The target is a TNase-like domain-containing protein from Sphingopyxis, and the sequence used here may be just one domain of it. The site lies along the strands near its N-terminus and the loops around them, and the binder is a nanobody.

Target sequence: MHVIDGDSLTVRQDDAVLTIRLTGLDAVEYRQDCARAAGGGRWTCGREARTALERLAGGGPLHCDLTAKDAYHRTLATCRTLPFPEGIDLSAEMVRQGWAVATDGAYPVEEAEAQAKRRGIWQGDFVRPADWRATHERPATALTAPRPDE

Starting nanobody: QVQLQESGGGLVQAGGSLRLSCATSTHIDDRYMVAWFRQAPGKEREFVAVLFGGGGSTDYANSVKNRFTISRDNAKNTVYLQMNSLKPEDTAVYYCAAATVRGGYIGRGGSGNWGQGTQVTVSS

Predicted starting complex, target first:
């Protein structure tokens, strides 16, 4: 298993190797910075989000329910540390710890908790990941991918 | 489309070593993941090792862990599989395959971007 950023990882599952985009969240981008609380400056929240997902995903195999492919042909999934309903839902915990915003009506309790406790990205100002991507040509990831046919 | 060519297979006694090479027709860098699979007679193709893009992360099937090592030489557009402490059970045709990291899939059934394979035979 290899974590790419706060909401993407490459896994080996059965006899396949594939890249998964976790559903229900949008994590800060790998190269994104955020503001700290109360004049504490800026911090590398994108790198910290990747590290947080590494810690959550570590310690054993993941159990992923594959649902669809997105417009970029990424495999969409929910992944847990134990078979449903047990273990940690990676998306839910990334939202609860304040590394991602919730999307598509998912994880509203977890997002509210992170906001109320000013966790992670909620400690200060940050650009929402979708808006950050809209102003940057190459999203922050573990890899930079040039266009294949130029 | 990346073209792949395996080489380095052969006959070896149990306990021996071989290094397989997977040469690519285009530059393979951190955008790509490259995997080795193998197929023994009468069995389905099974995962052996993968080199994920970005930072050189790797993974291995349990049956080959600590005996096999996957590596990359970007200057030569080549991915290697170093096989040590070989066993008769490692006898198979070995295939390499590649896909992009961000949307890639390398899977069973032989579909995808595969090489032609190289035979490894381990005598008891």
């Amino acid at each position: 298993m290899h974590v790419i950023d706060g909401d993407s990882l490459t896994v080996r599952q059965d006899d396949a190797v594939l890249t998964i985009r976790l559903t229900g969240l949008d994590a800060v981008e790998y190269r994104q910075d955020c503001a700290r609380a109360a004049g504490g400056g800026r911090w590398t929240c994108g790198r910290e989000a990747r590290t947080a997902l590494e810690r959550l995903a570590g310690g054993g195999p993941l159990h992923c329910d594959l649902t669809a492919k997105d417009a970029y042909h990424r495999t969409l999934a929910t992944c847990r540390t134990l078979p449903f309903p047990e273990g940690i839902d990676l998306s839910a915990e990334m939202v609860r710890q304040g590394w991602a915003v919730a999307t598509d009506g998912a994880y509203p309790v977890e997002e509210a908790e992170a906001q109320a406790k000013r966790r992670g990205i909620w400690q200060g100002d940050f650009v929402r990941p979708a808006d950050w991507r809209a102003t940057h040509e190459r999203p922050a990831t573990a890899l930079t991918a040039p266009r294949p046919d130029e | 489309q990346v073209q792949l060519q395996e080489s380095g297979g052969g006959l070896v006694q149990a306990g021996g070593s071989l290094r397989l090479s997977c040469a690519t027709s285009t530059h393979i860098d951190d955008r790509y993941m490259v995997a080795w699979f193998r197929q023994a007679p009468g069995k389905e193709r099974e995962f052996v090792a993968v080199l994920f893009g970005g930072g050189g992360s790797t993974d291995y099937a349990n049956s080959v862990k600590n005996r096999f090592t996957i590596s990359r030489d970007n200057a030569k557009n080549t991915v290697y599989l170093q096989m040590n402490s070989l066993k008769p059970e490692d006898t198979a045709v070995y295939y390499c395959a590649a896909a992009t990291v961000r949307g890639g899939y390398i899977g069973r059934g032989g579909s995808g971007n595969w090489g032609q394979g190289t035979q490894v035979t381990v005598s008891s």

Residues are numbered sequentially along each chain, so antibody numbering schemes do not apply. All structures and binding effects here are computed rather than measured.

In the starting model, the binder's CDR3 runs alongside a target strand, with Gly104 and Ile106 hydrogen bonding backbone to backbone with target Thr19 and Val17. Binder Met33, Phe47, Val50 and Phe52 gather around that same valine, and binder Asp59 forms a salt bridge with target Arg12. Each round modifies the running best, initially this design, and is compared with it.

Round 1: under R31V+G104M, predicted affinity for the target goes down. Binder Arg31, in CDR1, has no steady contact to lose, whereas Gly104 pairs with target Thr19. The variant cannot be placed on the target with confidence. Glycine allows backbone shapes that methionine disfavors, which makes position 104 the natural suspect, but the two substitutions are not separated here.

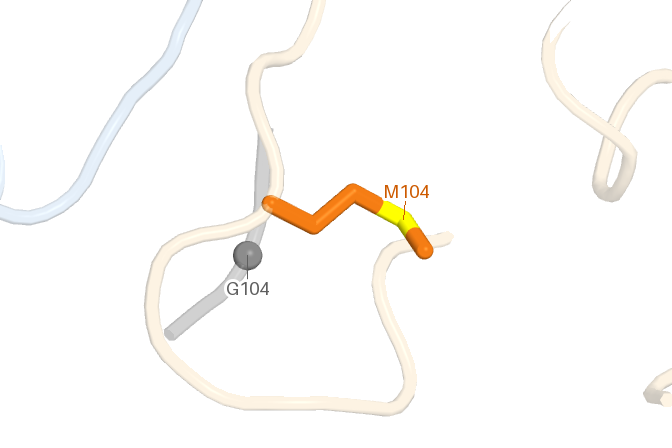
G104M overlaid on the earlier pose, with the old side chain in gray and the new one in orange; target residues, blue in these close-ups, are too distant to be drawn here. Throughout, dashed lines are the polar contacts of just the one model drawn; the discussion ignores those that don't recur across predictions.

Round 2: with F52V+G54K, the binder may well bind the target less avidly. In CDR2, Phe52 rests against target His2, Thr10 and Val17, while Gly54 makes no lasting contact. No reliable binding mode emerges for the variant. Valine offers much less surface than a phenyl ring, and lysine could restrict the loop, so either might be responsible.

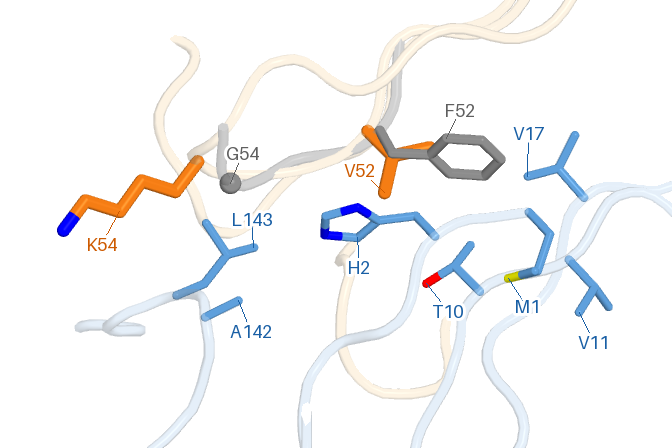
F52V+G54K overlaid on the earlier pose, with target residues including His2, Thr10 and Val17.

Round 3: introducing F52M into the binder lowers its predicted affinity. The ring's contacts with target His2, Thr10 and Val17 give way to an uncertain pose. Methionine is sizeable and hydrophobic but also flexible, which suggests that this patch prefers a rigid, flat partner.

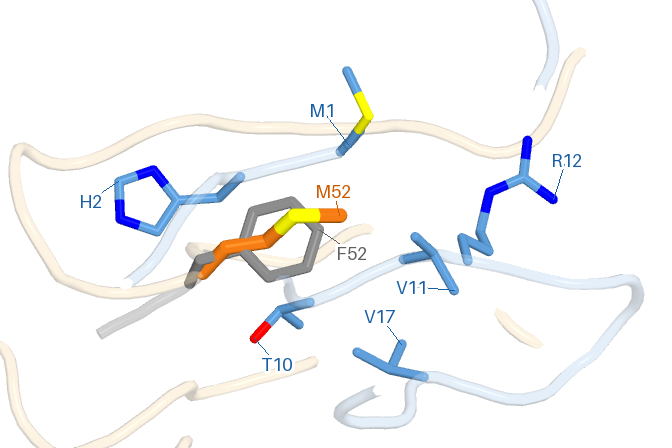
F52M with nearby target residues, including His2, Thr10 and Val17.

Round 4: the binder is modified through R108Y, and its computed affinity falls. Arg108, in CDR3, only grazes target Asp14 and Asp15, yet the tyrosine variant has no dependable pose. Charges attract even without close packing, so losing a positive one beside these aspartates is a plausible cause.

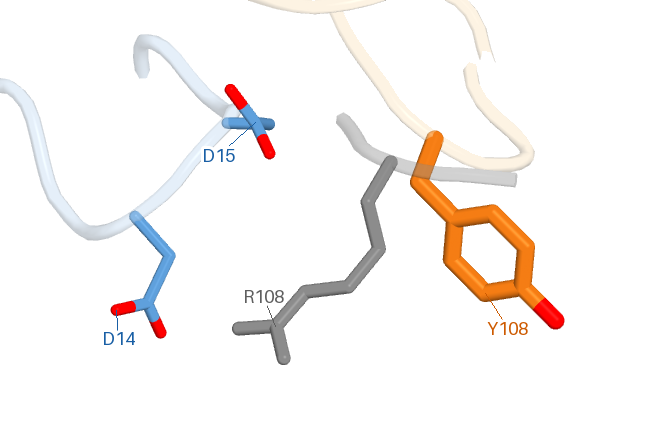
R108Y beside target Asp14 and Asp15.

Round 5: S57T+V101I is predicted to make the binder bind the target worse. Ser57, in CDR2, brushes target His2, and Val101, in CDR3, sits against target Ile4 while its backbone bonds to Thr19. Each substitution adds just one carbon, but the variant's placement becomes unreliable. The fit may be tight at either position. The starting design remains the running best.

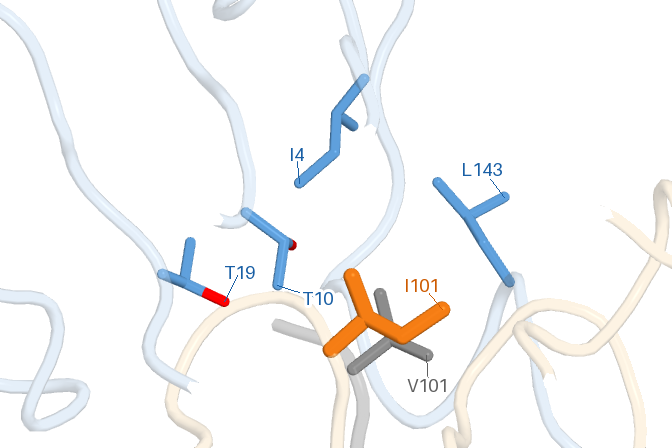
V101I with target Ile4, Thr10, Thr19 and Leu143.

Round 6: the G103N variant's engagement with the target likely intensifies, and by a wide margin. Gly103, in CDR3, scarcely reaches target His73, whereas asparagine hydrogen bonds to the backbone of target Tyr72, and the pose shifts. A short, neutral amide suits exposed backbone, and it probably gives the loop an extra anchor, though the shift may also contribute. G103N joins the running best.

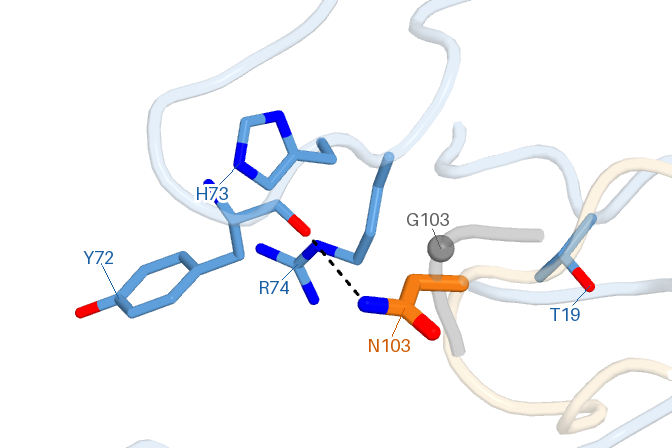
G103N with target Thr19, Tyr72, His73 and Arg74.

Round 7: under N103K, predicted affinity goes down sharply. The bond from binder Asn103 to target Tyr72 is lost, along with any trustworthy pose. Lysine is longer and brings a positive charge near target Arg74, so both reach and repulsion could count against it.

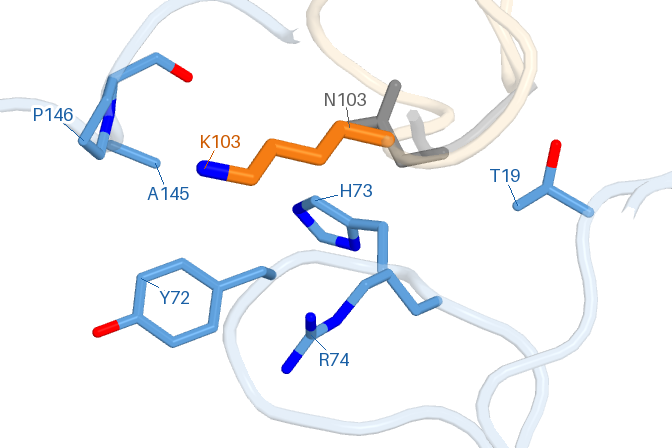
N103K overlaid on the earlier pose, with target residues including Tyr72, His73 and Arg74.

Round 8: with V101K, the binder may well bind far less avidly. Binder Val101 contacts target Ile4 and bonds through its backbone to Thr19, and with lysine the complex is no longer modelled convincingly. A long, charged side chain seems a poor substitute for a compact hydrophobic one beside an isoleucine.

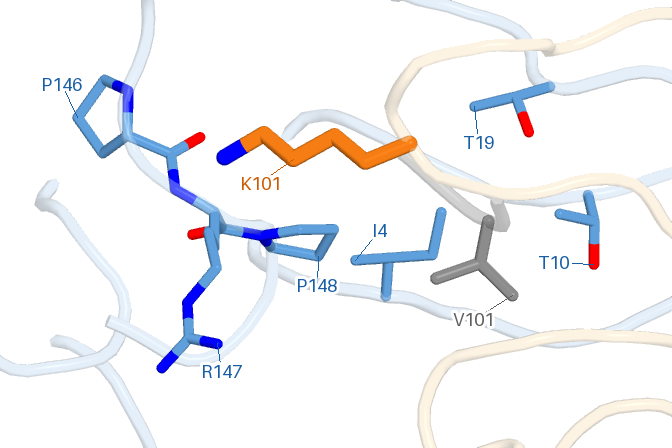
V101K overlaid on the earlier pose, with target residues including Ile4, Thr10 and Thr19.

Round 9: introducing G104L greatly lowers predicted affinity. The backbone pairing of binder Gly104 with target Thr19 gives way to an unsettled pose. This time the glycine is replaced alone, which strengthens the suspicion from round 1: pairing with the strand may need either glycine's flexibility or its lack of bulk.

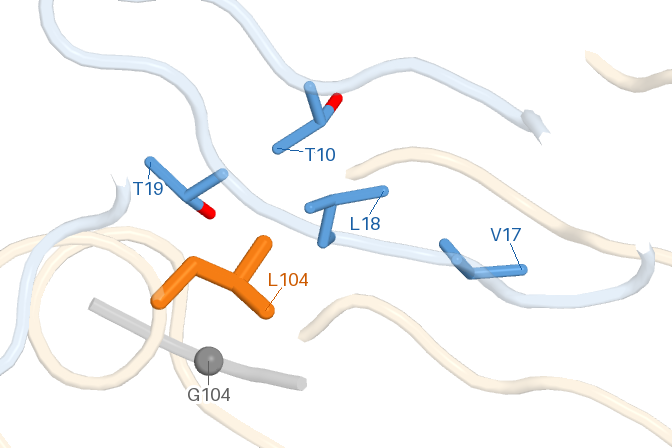
G104L overlaid on the earlier pose, with target Thr10, Val17, Leu18 and Thr19.

Round 10: the binder is modified through M33F+T100S, and its computed affinity rises. In CDR1, Met33 lies against target Thr10, Val17 and Leu18, and phenylalanine keeps the contacts with Thr10 and Val17. Position 100, in CDR3, only skims target Thr19 as either threonine or serine. Elsewhere, binder Arg108 gains a salt bridge with target Asp15, and binder Phe52 loses touch with Val17. A firmer ring against the strand or the new salt bridge could explain the gain, but neither substitution can be credited alone. Both are carried forward.

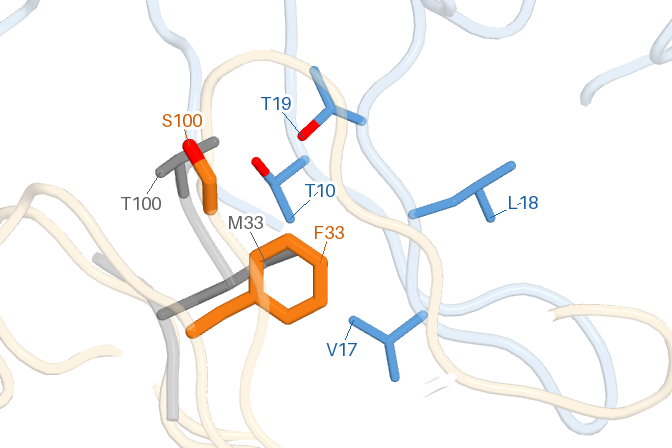
M33F+T100S with target Thr10, Val17, Leu18 and Thr19.

Round 11: D59R is expected to make the binder bind much worse. Asp59, in CDR2, forms the salt bridge with target Arg12, and the arginine variant finds no credible pose. Reversing the charge sets arginine against arginine, presumably turning attraction into repulsion.

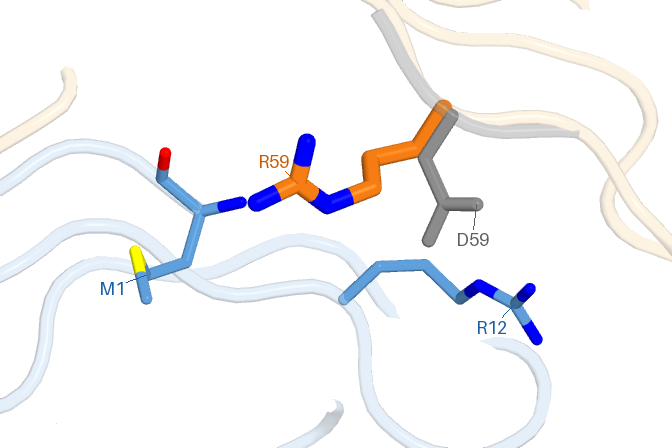
D59R overlaid on the earlier pose, with target Met1 and Arg12.

Round 12: the F52V variant's engagement with the target likely fades considerably. By now binder Phe52 covers target Met1, His2, Thr10 and Val11, while valine reaches only His2 and Thr10. The pose shifts, and binder Gly53 loses its backbone hydrogen bond to His2. Binder Ser57 picks up packing and a hydrogen bond with that histidine, evidently too little to compensate. With valine now tested alone, the case for a broad ring here is stronger.

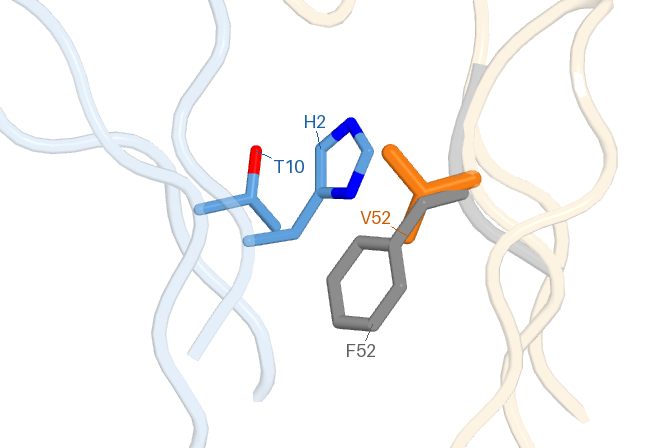
F52V with target His2 and Thr10, the old binder overlaid on the new pose.

Round 13: under G107F, predicted affinity drops steeply. Gly107, in CDR3, lightly touches target Asp15 and Ala16, and the phenylalanine variant has no well-defined pose. A bulky ring may crowd the target here or distort the backbone next to binder Ile106, which pairs with the strand.

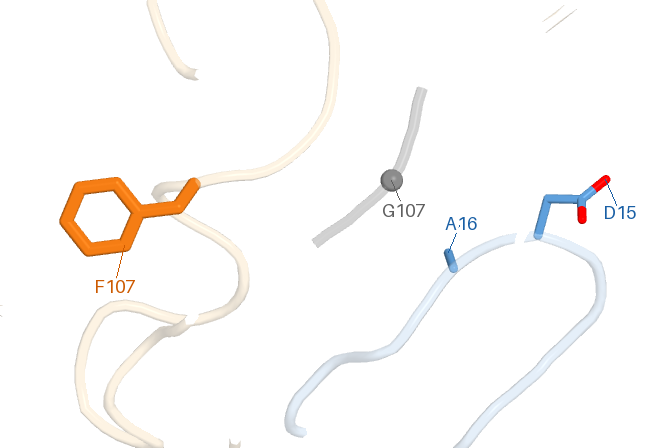
G107F overlaid on the earlier pose, with target Asp15 and Ala16.

Round 14: with R31H, the binder may well bind about as before. Binder Arg31 hardly meets target Arg147, whereas histidine nestles against Arg147 and Glu150 and hydrogen bonds to the latter. Binder Ser57 also gains a hydrogen bond to the backbone of target Met1. The added contacts do not explain the flat result, and the substitution is not kept.

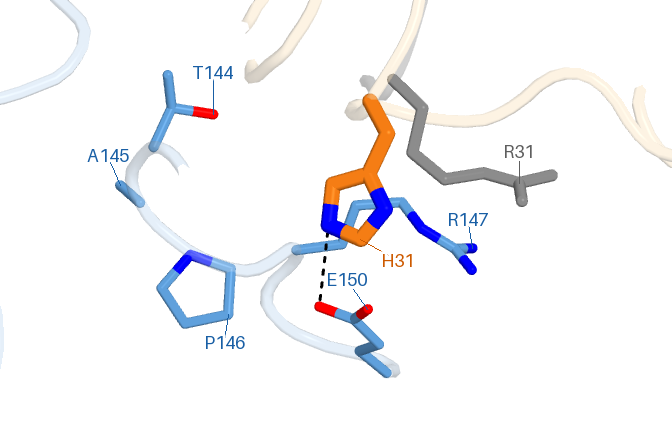
R31H with target residues including Arg147 and Glu150.

Round 15: introducing G53A raises predicted affinity. This CDR2 position keeps its backbone hydrogen bond to target His2. Binder Ser57 gains the bond to the backbone of target Met1, and binder Arg108 now packs against target Asp15. The Ser57 bond also appears in round 14 without benefit, so it is unlikely to be the whole explanation. Alanine may steady the loop in a shape suited to binding. G53A joins the running best.

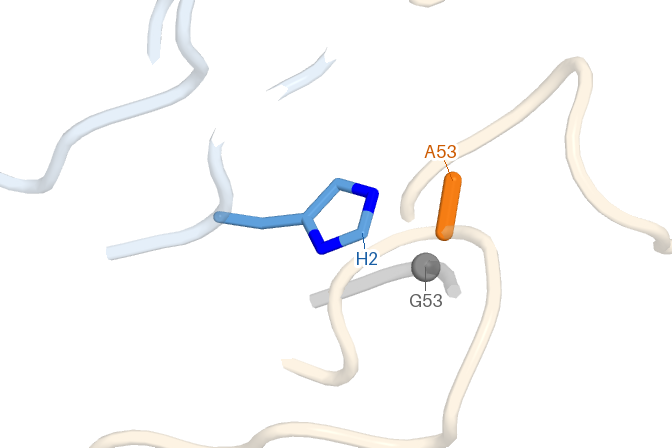
G53A beside target His2.

Round 16: the binder is modified through A53F, and its computed affinity falls a long way. Binder Ala53 bonds through its backbone to target His2, but with phenylalanine no convincing pose remains. The position appears to have room for a methyl group but not a ring.

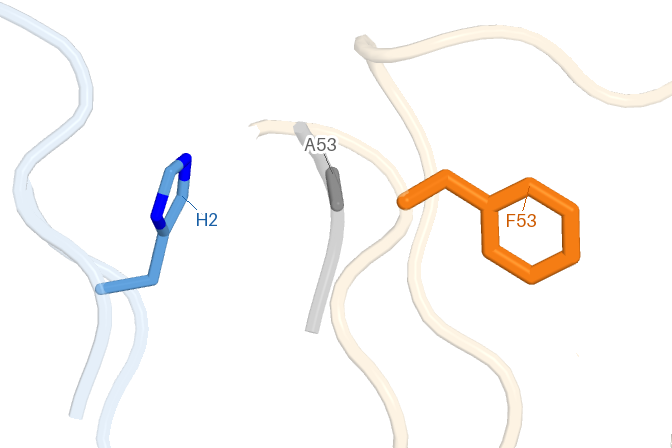
A53F overlaid on the earlier pose, beside target His2.

The best design overall is the one from round 15, carrying M33F+G53A+T100S+G103N. It is predicted to bind far better than the starting nanobody, although its modelled interface is only moderately confident.

Final nanobody: QVQLQESGGGLVQAGGSLRLSCATSTHIDDRYFVAWFRQAPGKEREFVAVLFAGGGSTDYANSVKNRFTISRDNAKNTVYLQMNSLKPEDTAVYYCAAASVRNGYIGRGGSGNWGQGTQVTVSS

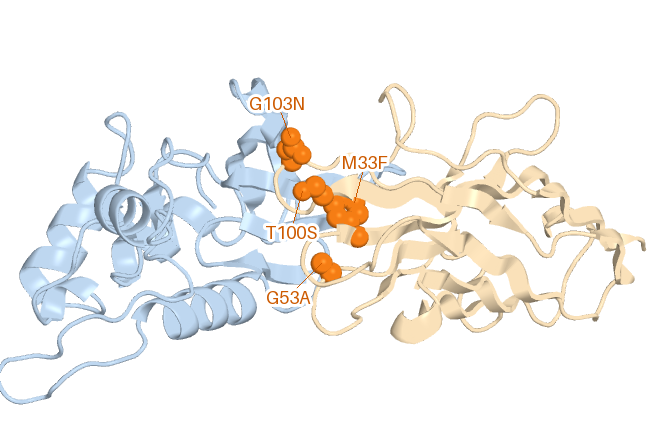
The whole final complex, with the target in pale blue, the binder in pale orange and the side chains that differ from the start as orange spheres.

The predictions favor a binder whose CDR3 pairs with the target strand at Val17 and Thr19, using the backbones of Val101, Gly104 and Ile106. They favor compact valine at binder position 101, glycine at 104 and 107, and asparagine at 103 to reach the backbone of target Tyr72. Around target Val17 sits a hydrophobic cluster of binder Phe47, Val50 and Phe33, the last tested only together with Ser100. The patch at target Met1, His2, Thr10 and Val11 prefers an aromatic ring at binder position 52, with a small alanine at 53. Charges do best when complementary, with binder Asp59 facing target Arg12 and binder Arg108 facing target Asp15.

The changes the predictions disfavor are bulky side chains at binder positions 53, 104 and 107, lysine at 101 or 103, valine or methionine at 52, and removing or reversing the charge in either salt bridge. Extra contacts from binder position 31 to the target's C-terminal tail bring no predicted gain.